Substitutions in a nanobody against Elongin-B

Target, rodent Elongin-B: LQASALSVYLMIRRHKTTIFVEAQESSTVLELKLMVEGLLQRPPEQQRLYKNDQLLEDGKTLGECGFTRHTALPHAPATVGLAFGKDAAFEALCIEP

Starting nanobody: QVQLQESGGGLVQPGGSLRLSCAASGFTIRNSTMSWVRQAPGEGREWVSDITRFSGDTFYADSVKGRFTIARDNVKNTLYLLMDSLKSDDTAVYYCARLRLGIPDSPEPPRHWGQGTQVTVSS

In silico complex, binder last:
């Protein structure tokens, strides 16, 4: 198997907003924040991303955070929580149905 | 404009085989994650198989694993579902679907859908 790129499929969720994205296991959390910036117009320093309740570090890969091609599938994407903030004043993580 | 047209359905006996085709226009199949989904009468839609863009990794529902094969022909821009060892439980309308990325209209992953092709497995 030549697995040069291992795609993961994510639902990035904040309040009533959901963004469905494709990324790579090797992508960093910062790179994912850049994708969110392109879609929601908020720079990475104003974003916090979460797996469940755990805040994700910018330098970690998605694979290191536990998002793999086996757990973040096109038909069953993994959830990434999103909270916005400004000047170090971040909202609490809140995902509405 | 994205368009998906399924064909190749029909009536087949248990144990038989069919090949479904999905001709795509308005986008390149290689650049999209594609799926087959089926809907039996009176039931919700059931995911059958995925093939990921570029790398072509494949995934199958447990109910069809080992019997069905998803494939694509990037030259013809066509997605296939090769169905072997068909059972009566496989009777359904089969839809080809293209995964849409971005802000979805619903909590489910957004998809462009074809019109469907009927597969009937009956003795």
């Amino acid at each position: 198997l030549q697995a040069s790129a291992l795609s993961v499929y994510l639902m990035i969720r904040r309040h009533k907003t959901t963004i469905f994205v494709e990324a790579q296991e090797s992508s960093t959390v910062l790179e994912l924040k850049l994708m969110v910036e392109g879609l929601l117009q908020r720079p990475p320093e104003q974003q916090r991303l979460y797996k469940n309740d755990q805040l994700l570090e910018d330098g970690k890969t998605l694979g290191e955070c536990g998002f793999t091609r086996h757990t973040a599938l096109p038909h069953a994407p993994a959830t990434v929580g999103l909270a916005f903030g400004k000047d170090a004043a971040f909202e609490a993580l809140c995902i509405e149905p | 404009q994205v368009q998906l047209q399924e064909s190749g359905g029909g009536l087949v006996q248990p144990g038989g085989s069919l090949r479904l085709s999905c001709a795509a226009s308005g986008f390149t199949i290689r650049n999209s994650t594609m799926s087959w989904v089926r809907q039996a009468p009176g039931e919700g839609r059931e995911w059958v198989s995925d093939i990921t863009r570029f790398s072509g990794d494949t995934f199958y529902a447990d109910s069809v694993k080992g019997r069905f094969t998803i494939a694509r022909d990037n030259v013809k821009n066509t997605l296939y579902l090769l169905m072997d060892s068909l059972k009566s439980d496989d009777t359904a309308v089969y839809y080809c679907a293209r995964l849409r990325l971005g802000i979805p209209d619903s909590p489910e992953p957004p998809r462009h859908w074809g019109q469907g092709t009927q597969v009937t497995v009956s003795s």

The site centers on the target's strand from Thr17 to Glu22, with nearby Tyr9 and a loop carrying Arg69, Leu73, Pro74 and His75. Numbering is sequential along each chain, not by an antibody scheme. All structures and binding outcomes here are computer predictions, not measurements.

At the start, the nanobody meets the target's loop through Thr33 in CDR1, framework Trp47, and Asp50, Asp57 and Phe59 in CDR2. Its CDR3 lies along the strand, where Leu99, Leu101, Pro109 and Pro110 gather around target Phe20 and Gly102 hydrogen bonds to that residue's backbone. Each variant is made from, and compared with, the best design so far, called the working design.

Is Leu101Phe harmful or helpful? Neither, by prediction. In CDR3, Leu101 rests against target Phe20 and Val21. The larger ring keeps both and also reaches target Tyr9, Glu22, Pro74 and Pro77, but the nanobody's Leu99 loses contact with Phe20. The gains and the loss may offset each other, and leucine stays.

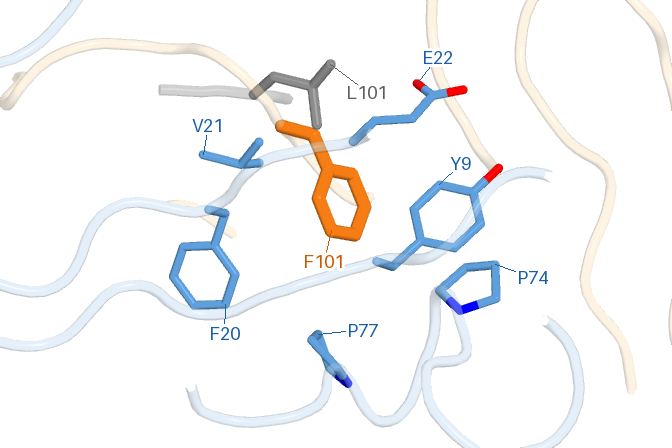
Leu101Phe, with the old side chain in gray, the new in orange, and target Tyr9, Phe20, Val21, Glu22, Pro74 and Pro77 in blue. Only one of the repeated predictions is pictured each time, with dashes for its possible hydrogen bonds; the text counts only contacts that most of the models share.

Does Asp50Arg improve binding to the target? No, it makes predicted binding far worse. Asp50 in CDR2 sits against target Pro74 and hydrogen bonds to His75. The variant cannot be placed reliably on the target, so its contacts are unknown. A long, positive side chain plausibly fits poorly where a short acid meets the histidine.

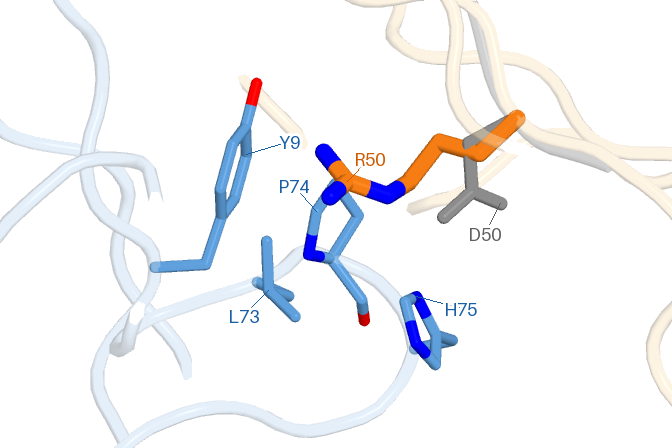
Asp50Arg laid onto the earlier design's pose, near target Tyr9, Leu73, Pro74 and His75.

In short, what is the expected effect of Arg111His on binding? It is expected to have essentially none. Arg111 in CDR3 only grazes target Pro74 and His75, and histidine makes no lasting contact, so there seems little to lose. The working design is unchanged.

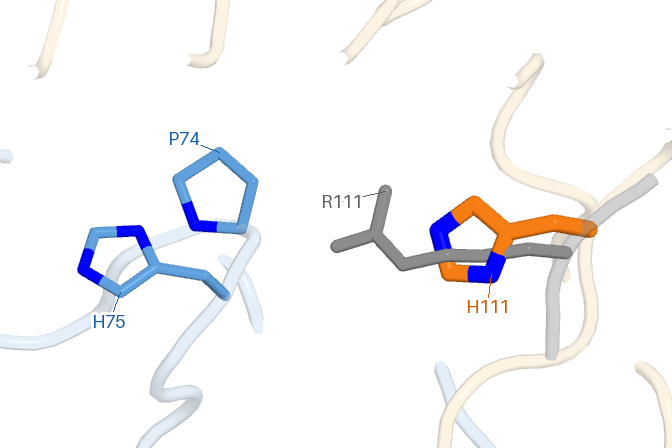
Arg111His beside target Pro74 and His75.

Is Thr33Arg/Phe59Val harmful or helpful? Very harmful, the prediction suggests. Thr33 hydrogen bonds to target Tyr9 and touches Pro74, while Phe59 covers target Leu73 and Pro74. No dependable bound arrangement emerges for the variant. Arginine may crowd the site and valine may be too short to replace the ring, but their effects cannot be separated.

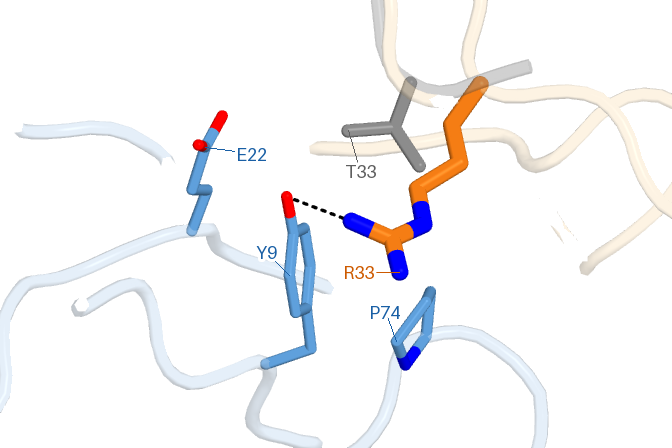
Thr33Arg with target Tyr9, Glu22 and Pro74.

Does Arg53Lys/Asp57Tyr improve binding? No, modelled binding is worse. These CDR2 residues both form salt bridges, Arg53 with target Glu22 and Asp57 with target Arg69. Lysine preserves the first, whereas tyrosine gives up the second and merely brushes Arg69. The lost charge pair, the added bulk or lysine's different geometry could each contribute.

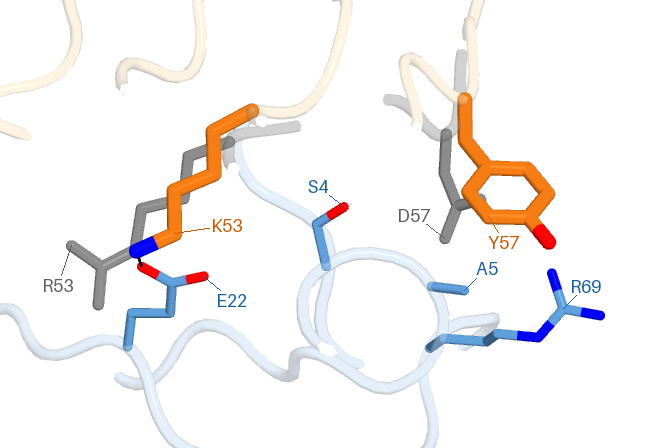
Arg53Lys/Asp57Tyr with target Ser4, Ala5, Glu22 and Arg69.

What effect on binding is expected from Leu101Val? Little or none. The shorter hydrophobic side chain still reaches target Phe20 and Val21. Farther along CDR3, Asp105 gains a backbone hydrogen bond with target Thr18 while Pro104 leaves target Ile19, apparently an even trade. Leucine is retained.

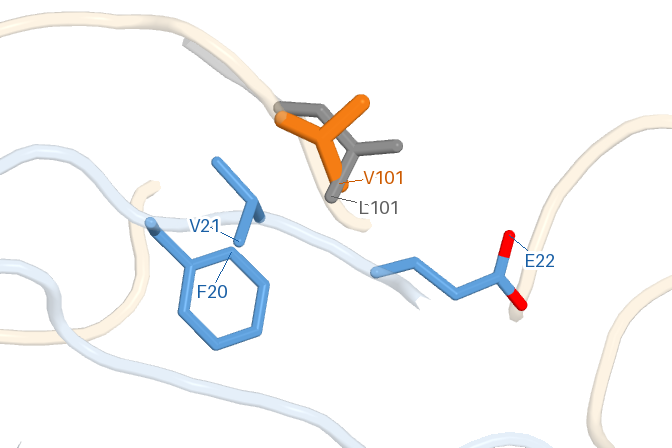
Leu101Val beside target Phe20, Val21 and Glu22.

Is Ser106Ala/Arg111Tyr harmful or helpful? Helpful, according to the prediction. In CDR3, Ser106 has no stable target contact and alanine only skims target Thr18. Tyr111 grazes target Pro74 and His75 much as arginine does. These faint contacts do not explain the gain, and neither substitution can be credited alone. Both enter the working design.

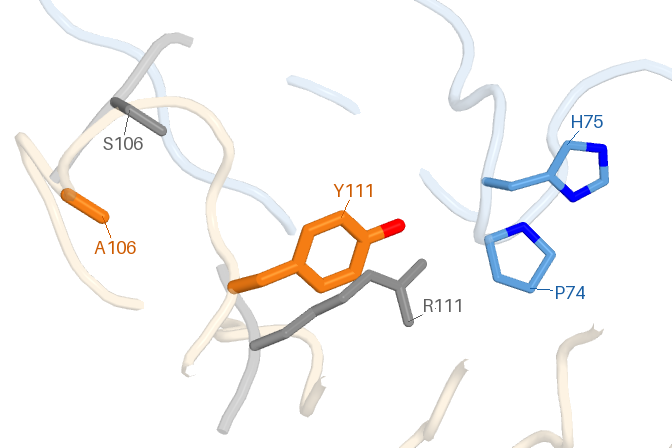
Ser106Ala/Arg111Tyr with target Pro74 and His75.

Does Leu101Val improve binding in this new background? No, it makes predicted binding worse. Valine keeps target Phe20 but exchanges Val21 for Glu22, and the nanobody's Phe59 loses target Pro74. Gains in CDR3 evidently do not compensate: Leu99 meets target Pro74, Pro109 meets target Phe20, and Ala106 forms a backbone hydrogen bond with target Thr18. A substitution's effect can thus depend on the rest of its loop.

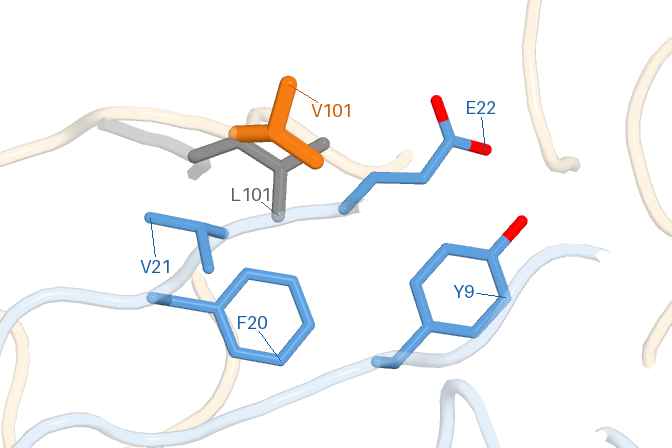
Leu101Val with target Tyr9, Phe20, Val21 and Glu22.

Briefly, how is Asp50Leu/Asp57Gln expected to affect binding? It is expected to diminish binding greatly. CDR2 loses the acids that hydrogen bond to target His75 and pair with target Arg69, and the variant has no trustworthy placement. Together with Asp50Arg, this suggests that the short, polar Asp50 matters, although the leucine is not tested alone.

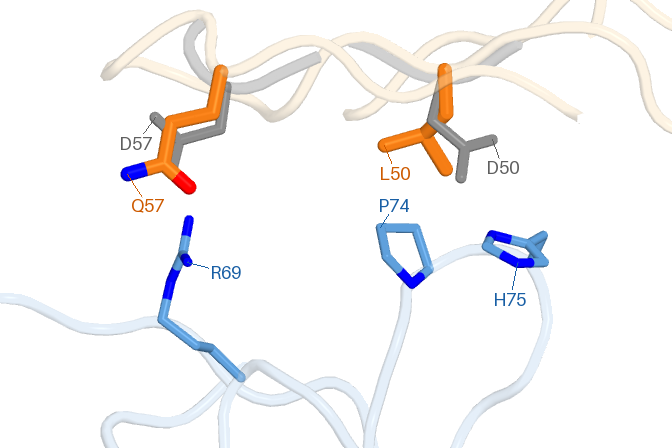
Asp50Leu/Asp57Gln laid onto the earlier design's pose, near target Arg69, Pro74 and His75.

Is Arg53Ser harmful or helpful? Neither, as modelled. Arginine lies against target Glu22 and forms a salt bridge with it, while serine offers the same residue a hydrogen bond. A polar partner seems sufficient here, even without a positive charge. The working design keeps arginine.

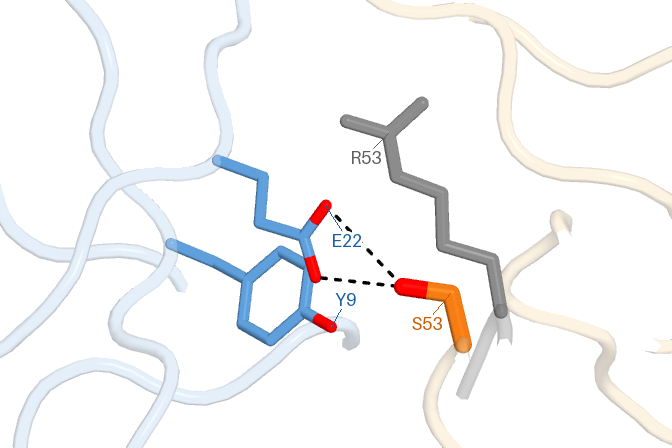
Arg53Ser beside target Tyr9 and Glu22.

Does Leu101Asp improve binding to the target? No, computed binding is far worse. Aspartate still touches target Phe20 and Val21 and even hydrogen bonds to the backbone of Glu22, but it brings a negative charge close to that glutamate. Nanobody Asp50, Phe59 and Pro104 also lose packing against target His75, Pro74 and Ile19, respectively. Repulsion and the cost of burying a charge probably outweigh the new bond.

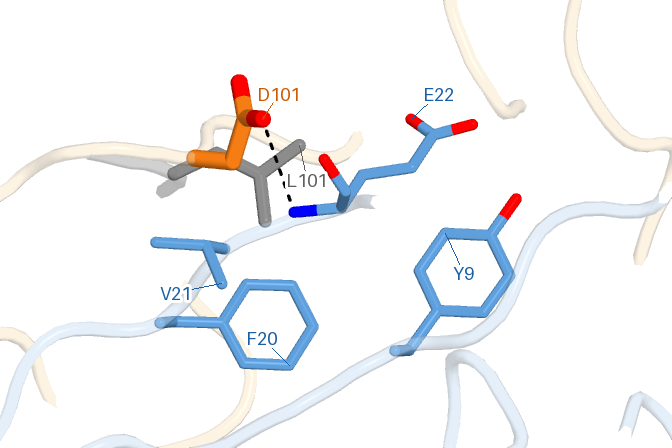
Leu101Asp with target Tyr9, Phe20, Val21 and Glu22.

What is the expected effect of Pro104Phe? It is expected to enhance binding. In CDR3, proline leans on target Ile19 and Leu40, whereas phenylalanine instead makes a backbone hydrogen bond with target Thr18. Ala106 gains another with target Lys16, Ile103 reaches target Leu39 and Leu99 meets target Pro74, although Pro110 leaves target Phe20. Proline has no backbone NH to donate, so the benefit may come more from letting the loop pair with the target's strand than from the aromatic ring. Phe104 is carried forward.

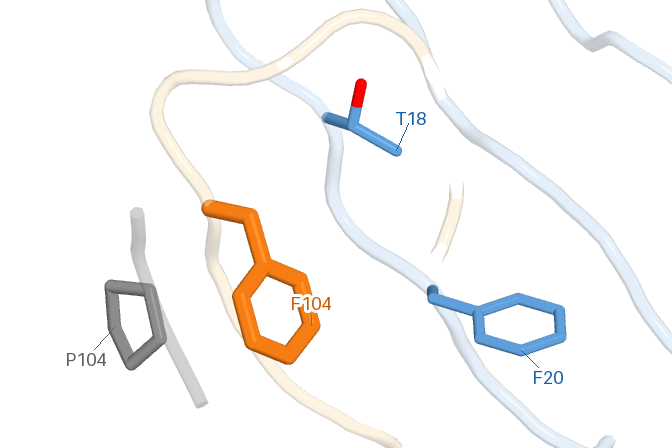
Pro104Phe near target Thr18 and Phe20, with the old binder laid onto the new pose.

Is Arg100Asn/Pro109Tyr harmful or helpful? Harmful, by prediction. Position 100 in CDR3 has only glancing contact with target Phe20, before and after. Pro109 rests on target Met11 and Phe20, while tyrosine keeps Met11 but trades Phe20 for Pro77. Losing that contact or proline's rigidity may be costly, though the asparagine could share the blame.

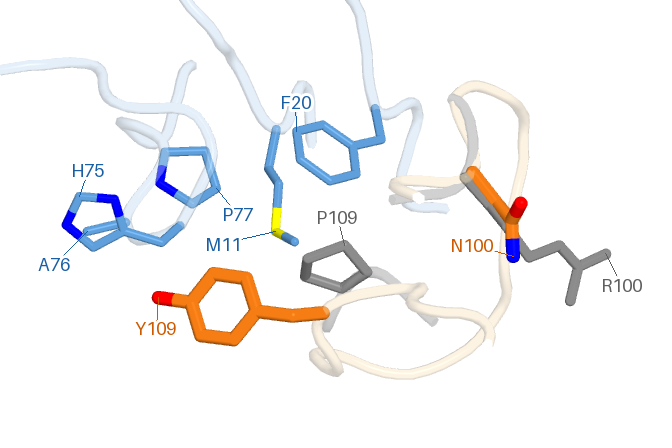
Arg100Asn/Pro109Tyr with target Met11, Phe20, His75, Ala76 and Pro77.

Does Pro107Gln improve binding? No, it is predicted to weaken it. Pro107 in CDR3 sits against target Pro97, and glutamine finds no consistent partner. Nanobody Phe104 and Pro110 both gain contact with target Phe20, yet the variant still falls behind. The proline may contribute by shaping the loop as well as by touching the target.

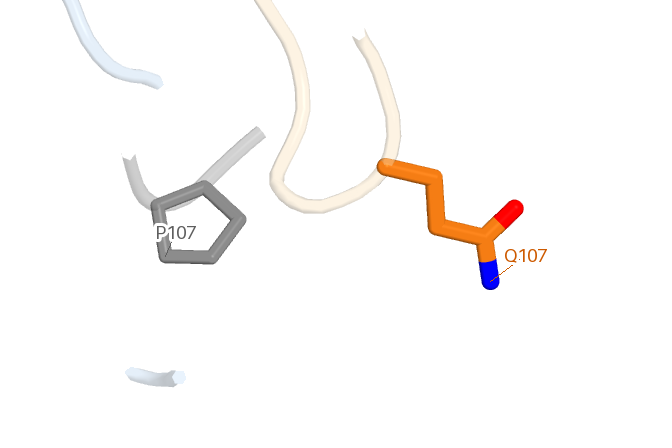
Pro107Gln, with the old binder laid onto the new pose and no target residue near enough to draw.

What should Thr33Tyr do to binding? It is expected to diminish it. Threonine's hydrogen bond to target Tyr9 and contact with Pro74 give way to a ring that lies against Tyr9 and hydrogen bonds to target Glu22. Nanobody Asp50, Arg53 and Leu99 lose packing against target Pro74, Glu22 and Tyr9, respectively. Bulk here seems to displace the neighbors, which also fits the earlier variant containing Thr33Arg.

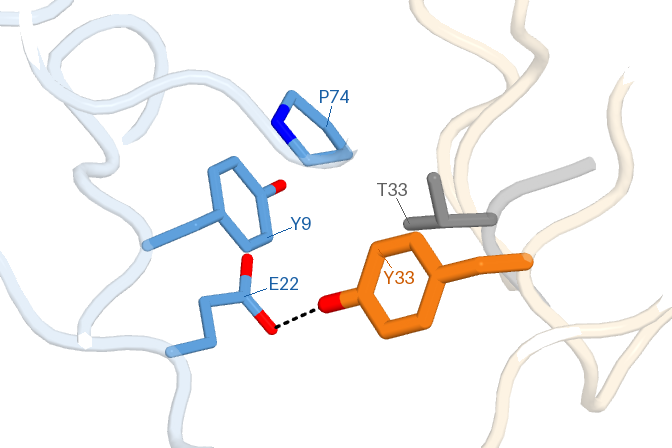
Thr33Tyr with target Tyr9, Glu22 and Pro74.

Is Ile103Val harmful or helpful? Helpful, the modelling indicates. Isoleucine at this CDR3 position touches Leu39 on a target helix. Valine keeps that contact and adds Ile19 on the target's strand. Still branched and hydrophobic but one carbon smaller, it may settle more neatly against both. Val103 joins the working design.

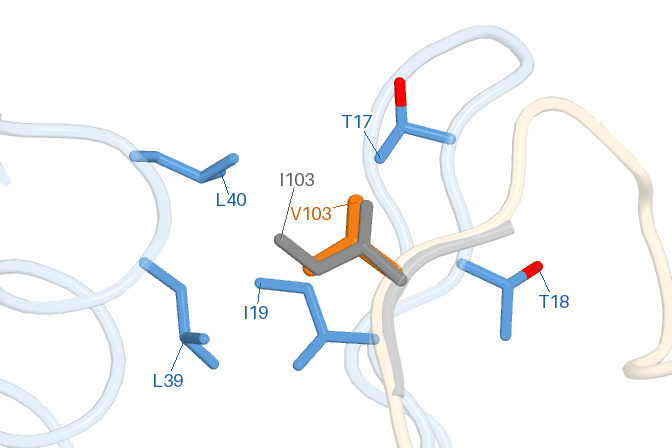
Ile103Val with target Thr17, Thr18, Ile19, Leu39 and Leu40.

Does Asp57Ser improve binding to the target? No, the prediction is roughly neutral. CDR2 loses its salt bridge with target Arg69, and serine makes no lasting contact in its place. The bridge therefore seems dispensable, and its loss alone is unlikely to explain the poorer variants containing Asp57Tyr or Asp57Gln. Aspartate stays.

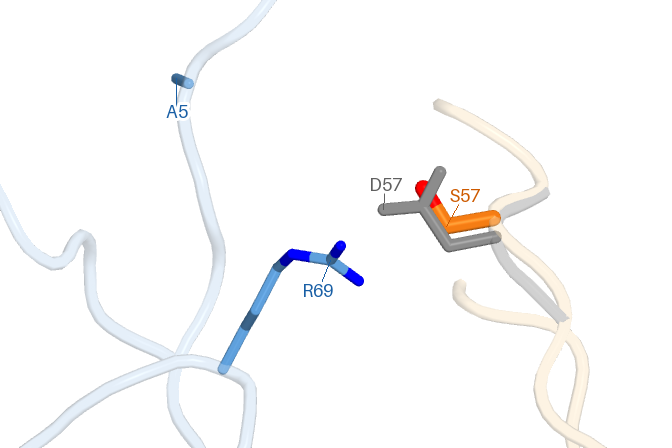
Asp57Ser beside target Ala5 and Arg69.

What is the expected effect of Pro109Ser on binding? It is expected to make little difference. Serine gives up proline's contact with target Phe20. Elsewhere in CDR3, Ala106 and Pro107 lose backbone hydrogen bonds to target Thr18, and Pro107 leaves target Pro97. In return, Phe104 settles against target Thr18 and Phe20, and Asp105 hydrogen bonds to target Thr17. The loop appears to find a comparable arrangement, and proline is retained.

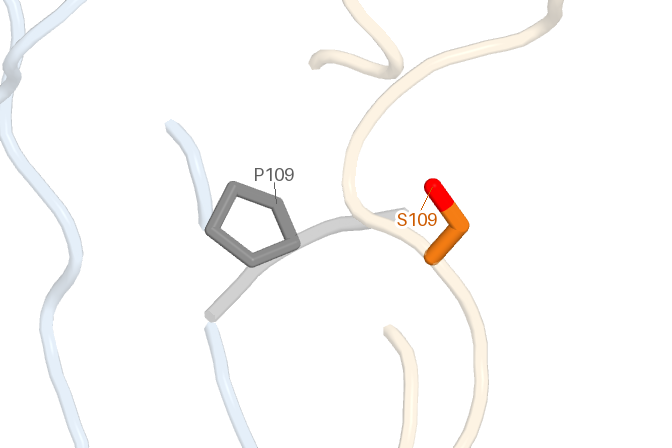
Pro109Ser, with the old binder laid onto the new pose and no target residue near enough to draw.

The best design overall carries Ile103Val/Pro104Phe/Ser106Ala/Arg111Tyr, all in CDR3. Its predicted binding is far better than that of the starting nanobody, and its interface is modelled with confidence.

Final nanobody: QVQLQESGGGLVQPGGSLRLSCAASGFTIRNSTMSWVRQAPGEGREWVSDITRFSGDTFYADSVKGRFTIARDNVKNTLYLLMDSLKSDDTAVYYCARLRLGVFDAPEPPYHWGQGTQVTVSS

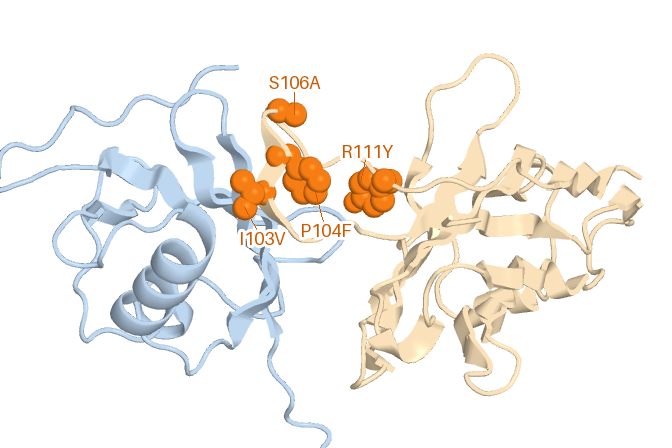
The whole final complex, with the target in pale blue, the nanobody in pale orange and the side chains that differ from the start as orange spheres.

Against this target, the predictions favor a CDR3 that pairs backbone to backbone with the target, joining nanobody Gly102, Phe104 and Ala106 to target Phe20, Thr18 and Lys16. Phenylalanine is preferred to proline at 104, probably because it permits that pairing. Hydrophobic side chains complete this surface: Leu99 and Leu101 around target Phe20, a compact Val103 against target Ile19 and Leu39, and Pro107 by target Pro97. Ala106 and Tyr111 are supported only as a pair.

Elsewhere, the predictions favor keeping a small, polar Thr33 by target Tyr9 and Asp50 at target His75. The nanobody's aromatic Trp47 and Phe59 cover the target's loop, though neither is varied alone. Positions 53, 57 and 109 each tolerate serine, so a visible salt bridge or contact need not be essential. The changes to avoid are bulk at 33, a large or nonpolar replacement for Asp50, glutamine at 107, valine at 101 once Ala106 and Tyr111 are present, and a negative charge at 101 beside target Glu22.